The surface this nanobody covers is a patch of short strands, their flanking loops and the edge of a helix on a peptidoglycan binding-like domain-containing protein from Streptomyces. Both the structures and the verdicts on binding come from computation, not measurement.

Target: MNPCDDYAAVETAAGTVWLPVCSGTDTTCELRWEHQGPEHKSPAALALQVSLNQCYNQGLTEDGYFGPVTEAALKRVQAQIGAFVDGVYGPFTRDAMLHAGTWGDERIRYNGPGGT

Starting nanobody: QVQLVESGGGLVQAGGSLRLSCAASGRTSSIVEVGWFRQAPGKERESVAAITRRTGRTHYADSVKGRFTISRDNSKNTVYLQMNSLKPEDTAVYYCAAIDARGSGPRLGYQYWGQGTQVTVSS

In silico complex, binder last:
């Protein structure tokens, strides 16, 4: 699976959301600490941090660095939403969690590329 | 790479109507959402309404719900804001703005902005 390396605004039936992506606008990617390195800022990690904060009150610094604090927050959210608790953002966690919308403080579920 | 041009502003009496247009040109195929914003003298710029390009889903600020309607004509790359029952407090410069799919990102808002069009509502 390709690493998420960027973000995009993605239109869903419920509204527009900011999602981690790869290869332009492909939402089928994964994000984990080992891909980012401690010194590399990632637009994909930024989008994840914003969603974790806005939708799940994780209190992260929104700096784009996927490190141990962000991984721990993702694990807490995975446990809360019933996903596999591995600290890895992938398609299953993507579809199980809410994401930050582009309007106000919206929290919107993305149900995959073919979702309704 | 995307240019937005507003039109339709002007002077109108309270209770009147205006229709604003936002014409997009350039590399418009990646635009996912267009919004209207306004800034009155001495106030911060505020969001007014937004519409998604593909599905046409709309959002409105509470202060304009029931009075303003946003719509789109994708064949013309144009978004409209119909403003009815105008009040003096609607007086502002109105801007259209667009989110590109590859935009500036979460929390950073809209990437492309028009020049603004003045709307003045007299009592």

Numbering runs sequentially along each chain, not by an antibody scheme. Mutated residues belong to the binder, and the residues they touch to the target. Each variant is compared with the parent sequence, the best design so far.

H59 in CDR2 rests against W103 and hydrogen-bonds to E106. What does H59F do?

Prediction: The modelled interface improves greatly, and this becomes the parent sequence. F59 gives up the hydrogen bond but lies against G15, W103 and E106. A nonpolar ring probably suits the space between glycine and tryptophan.

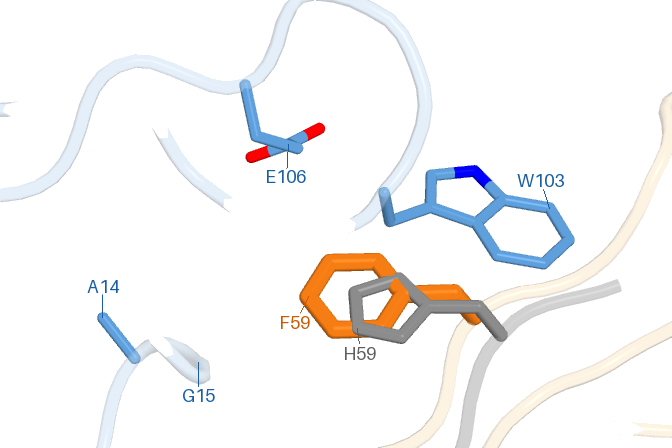
H59F with target A14, G15, W103 and E106, showing the old side chain in gray, the new in orange and the target's residues in blue. Throughout, dashed lines are the polar contacts of just the one model drawn; the description keeps to bonds found in a majority of the models.

V32 in CDR1 leans on E11. How does V32D fare?

Prediction: Computed binding drops sharply, and no reliable pose emerges. Placing one carboxylate near another may cause repulsion.

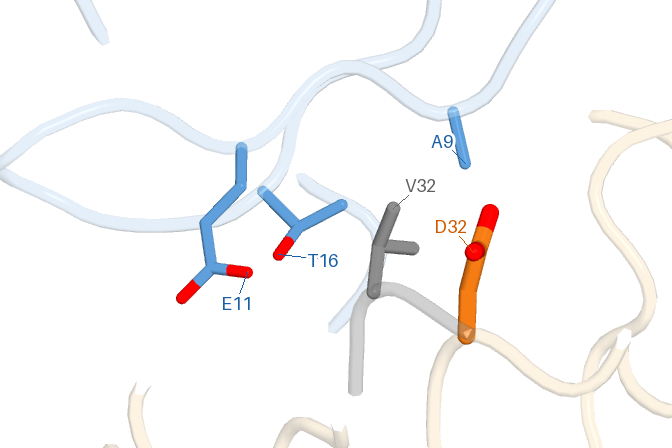
V32D with target A9, E11 and T16.

E33, also in CDR1, hydrogen-bonds to T16 and T102. What follows from E33A?

Prediction: This is a much poorer predicted binder. Alanine only grazes T16 and cannot accept either threonine's hydrogen bond, which likely explains the loss.

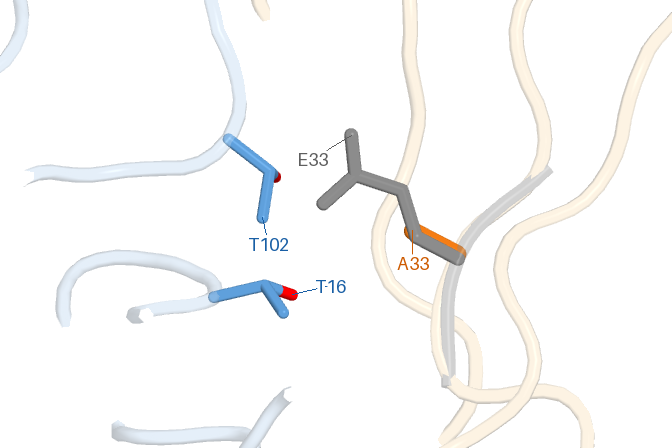
E33A with target T16 and T102.

In CDR3, P106 contacts Y7, W18, A47 and V50, while R107 touches V50 and forms a salt bridge with E62. What if P106F and R107D come together?

Prediction: Computed binding goes up, and both mutations join the parent sequence. F106 settles against K41, S42, P43 and L46, and the backbones of binder D107 and G103 hydrogen-bond to Y7. Binder L108 now covers Y7 and W18. The rearranged loop seems to outweigh the lost salt bridge, though neither mutation can be credited alone.

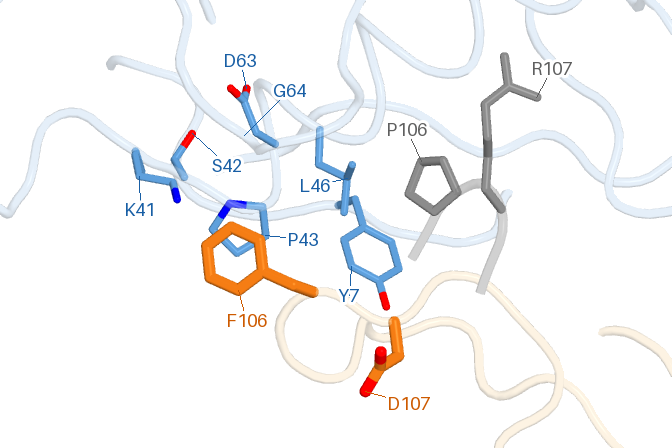
P106F and R107D, the old binder laid onto the new pose, with target Y7, K41, S42, P43 and L46.

F106 sits on K41, S42, P43 and L46. How does F106M compare?

Prediction: Computed binding is about unchanged, and the parent sequence stays. Methionine misses K41 but keeps the other three, suggesting that a long hydrophobic side chain can replace the ring.

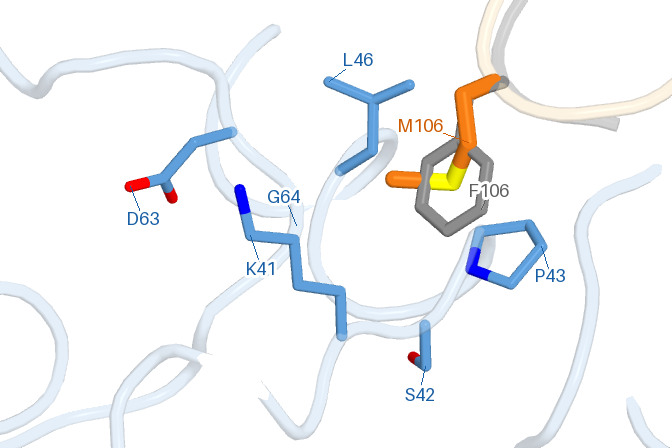
F106M with target K41, S42, P43 and L46.

R54 in CDR2 touches E11 and hydrogen-bonds to it through the backbone, while L108 contacts Y7, W18, L46 and V50. What do R54M and L108V do together?

Prediction: The modelled interface deteriorates badly. M54 keeps both interactions, but V108 no longer reaches V50. Reduced packing and the loss of a positive charge near E11 could each contribute.

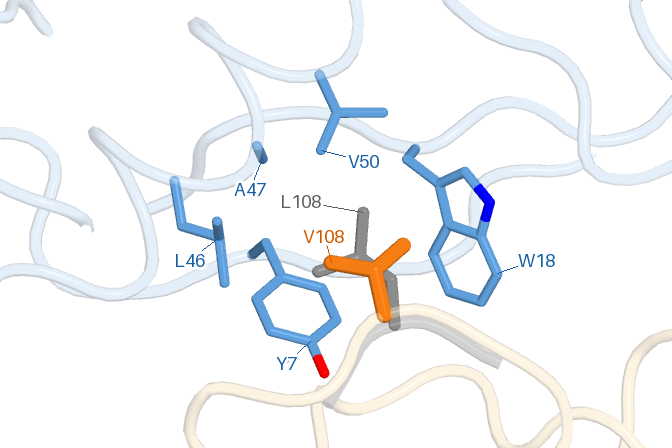
L108V with target Y7, W18, L46, A47 and V50.

F59 lies against G15, W103 and E106. What happens when F59Y adds a hydroxyl?

Prediction: The variant is a far poorer predicted binder. Tyrosine retains W103 and E106 but loses G15, perhaps because the hydroxyl displaces the ring.

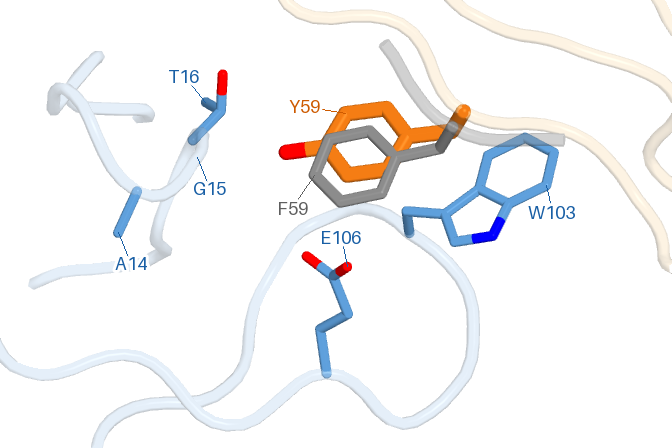
F59Y with target A14, G15, T16, W103 and E106.

T52 in CDR2 only brushes E11, G15 and T16, and the backbone of D107 hydrogen-bonds to Y7. What comes of T52V with D107S?

Prediction: Computed binding goes down. V52 presses against E11 and G15, and S107 keeps the backbone bond, but binder T55 loses its own to E11. That loss may matter, though the two mutations cannot be separated.

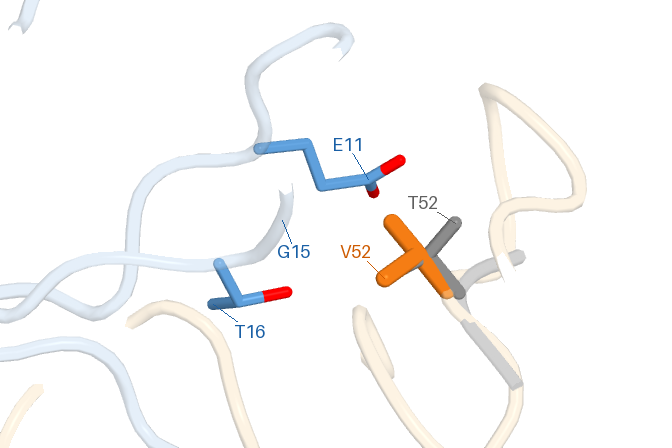
T52V with target E11, G15 and T16.

What if F59I puts a branched side chain where the ring meets G15, W103 and E106?

Prediction: The modelled interface deteriorates steeply. Isoleucine touches only W103, so hydrophobicity without the flat shape appears insufficient.

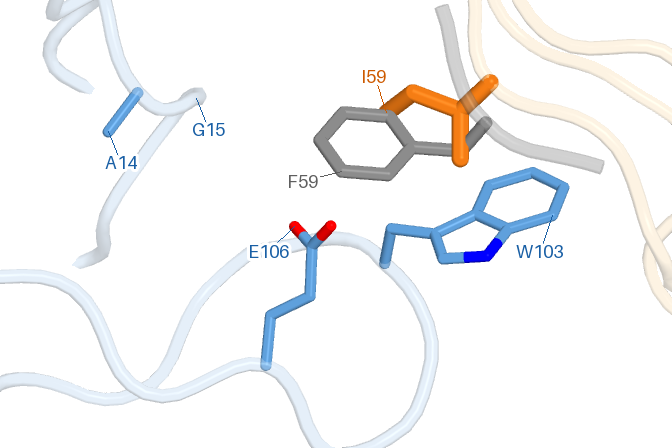
F59I with target A14, G15, W103 and E106.

L108 nestles among Y7, W18, L46 and V50. What is the effect of L108N?

Prediction: Computed binding falls a long way. Asparagine makes only glancing contact with W18. Although similar in size to leucine, it is probably too polar for this hydrophobic cluster.

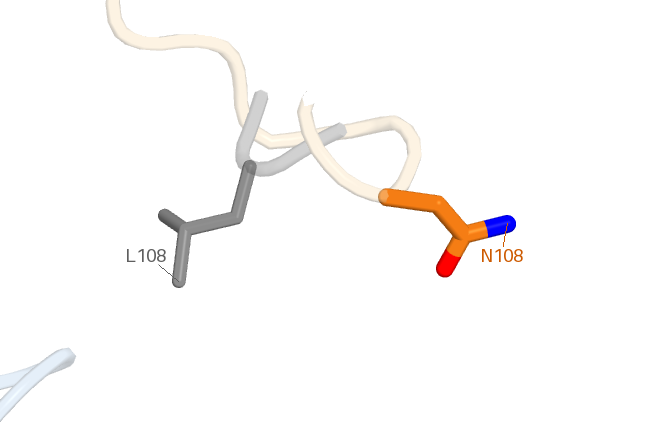
L108N, with the old binder laid onto the new pose.

How does L108A fare against the same four target residues?

Prediction: A much poorer predicted binder results. Alanine touches Y7 and W18 and gains a backbone hydrogen bond to Y7, but loses L46 and V50. A methyl group likely leaves the site underfilled.

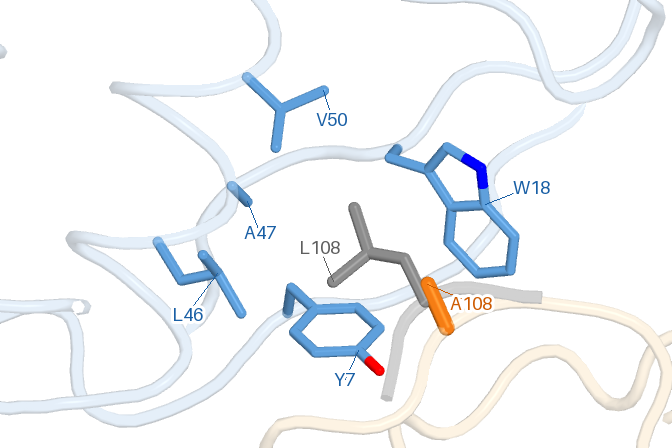
L108A with target Y7, W18, L46, A47 and V50.

With CDR3 now rearranged, what does F59H do by restoring histidine at the G15, W103 and E106 site?

Prediction: Computed binding goes down markedly. Histidine regains the hydrogen bond to E106 and keeps W103, but loses G15. Close packing again seems worth more than that bond.

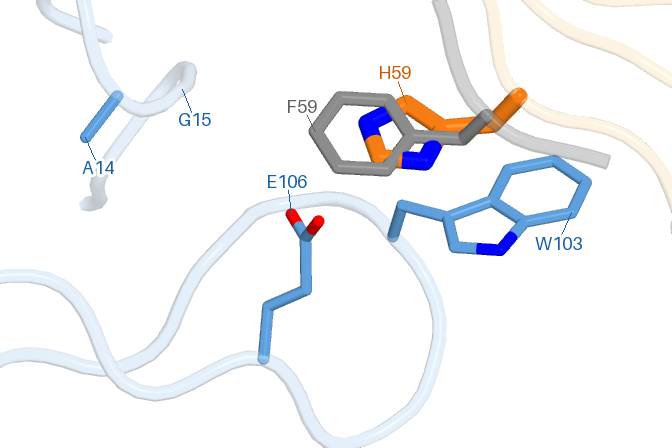
F59H with target A14, G15, W103 and E106.

F106 spans K41, S42, P43 and L46. What does F106V change?

Prediction: The modelled interface deteriorates. Valine makes a backbone hydrogen bond to Y7 but loses all four contacts. It presumably lacks the reach of phenylalanine or methionine.

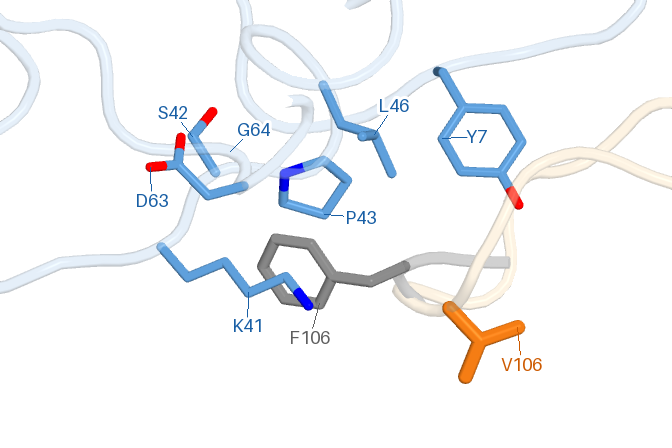
F106V with target Y7, K41, S42, P43 and L46.

What does L108V do by itself, in place of the leucine touching Y7, W18, L46 and V50?

Prediction: This is a poorer predicted binder. Valine holds Y7 and W18 but appears too short for L46 and V50. The drop is smaller than when it was paired with R54M, which suggests that R54M added a cost.

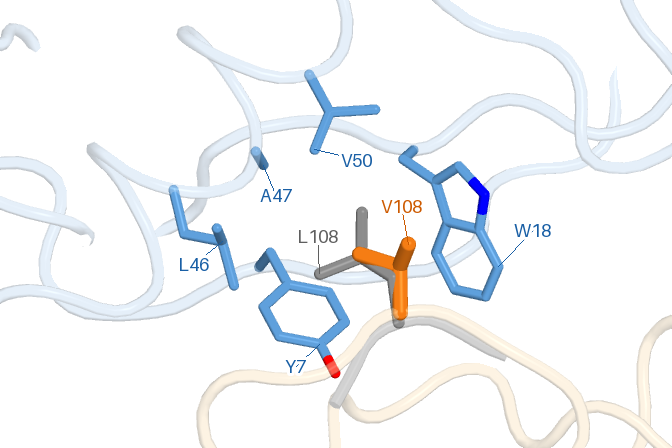
L108V with target Y7, W18, L46, A47 and V50.

T52 lightly touches E11, G15 and T16, and F59 contacts G15, W103 and E106. How do T52A and F59Y fare as a pair?

Prediction: Computed binding drops heavily. A52 rests on E11, while Y59 keeps W103 and E106 and hydrogen-bonds to the T16 backbone, yet again misses G15. F59Y alone caused a large loss, so it may account for this one.

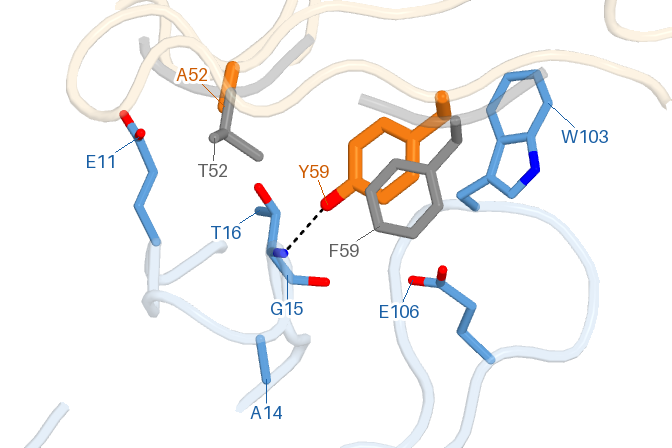
F59Y and T52A with target E11, A14, G15, T16, W103 and E106.

T55 in CDR2 makes a backbone hydrogen bond to E11. What does T55Y do?

Prediction: The modelled interface improves, and the mutation is carried forward. Tyrosine keeps the bond and spreads across E11, T12, A13 and T116, while binder T52 and R53 gain hydrogen bonds to E11. The ring probably helps by covering surface that threonine left open.

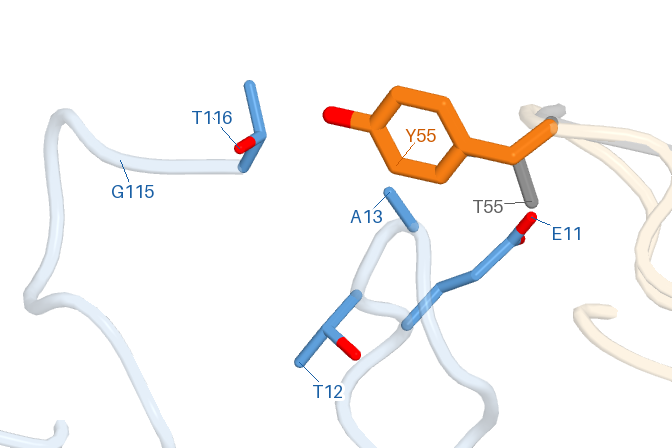
T55Y with target E11, T12, A13, G115 and T116.

The best design combines T55Y, H59F, P106F and R107D. It is a far better predicted binder than the start, with a confidently modelled interface.

Final nanobody: QVQLVESGGGLVQAGGSLRLSCAASGRTSSIVEVGWFRQAPGKERESVAAITRRYGRTFYADSVKGRFTISRDNSKNTVYLQMNSLKPEDTAVYYCAAIDARGSGFDLGYQYWGQGTQVTVSS

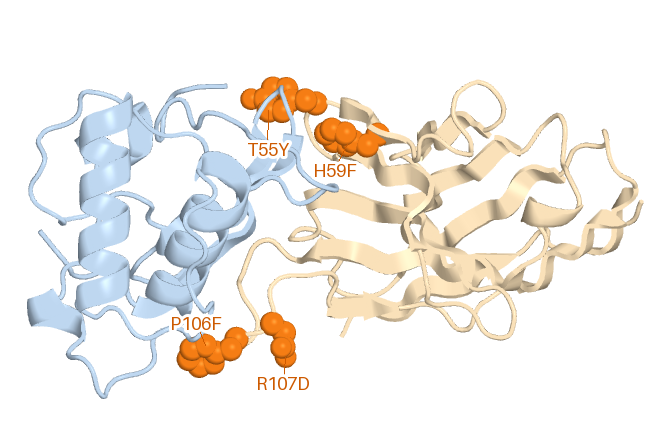
The final complex, with the target pale blue, the binder pale orange and side chains that differ from the start as orange spheres.

For this target, the predictions favor well-fitted hydrophobic side chains around a core of hydrogen bonds. Binder position 59 does best with phenylalanine, against target G15 and W103. Position 108 prefers leucine, filling the cluster of target Y7, W18, L46 and V50. Position 106 needs the reach of phenylalanine or methionine toward target P43 and L46, and position 55 benefits from tyrosine over target E11 to A13.

The models also favor keeping binder E33 paired with target T16 and T102, along with the backbone bonds from CDR2 to target E11 and from CDR3 to target Y7 and A9. They argue against aspartate at binder position 32, alanine at 33, tyrosine, histidine or isoleucine at 59, valine at 106, and smaller or polar side chains at 108.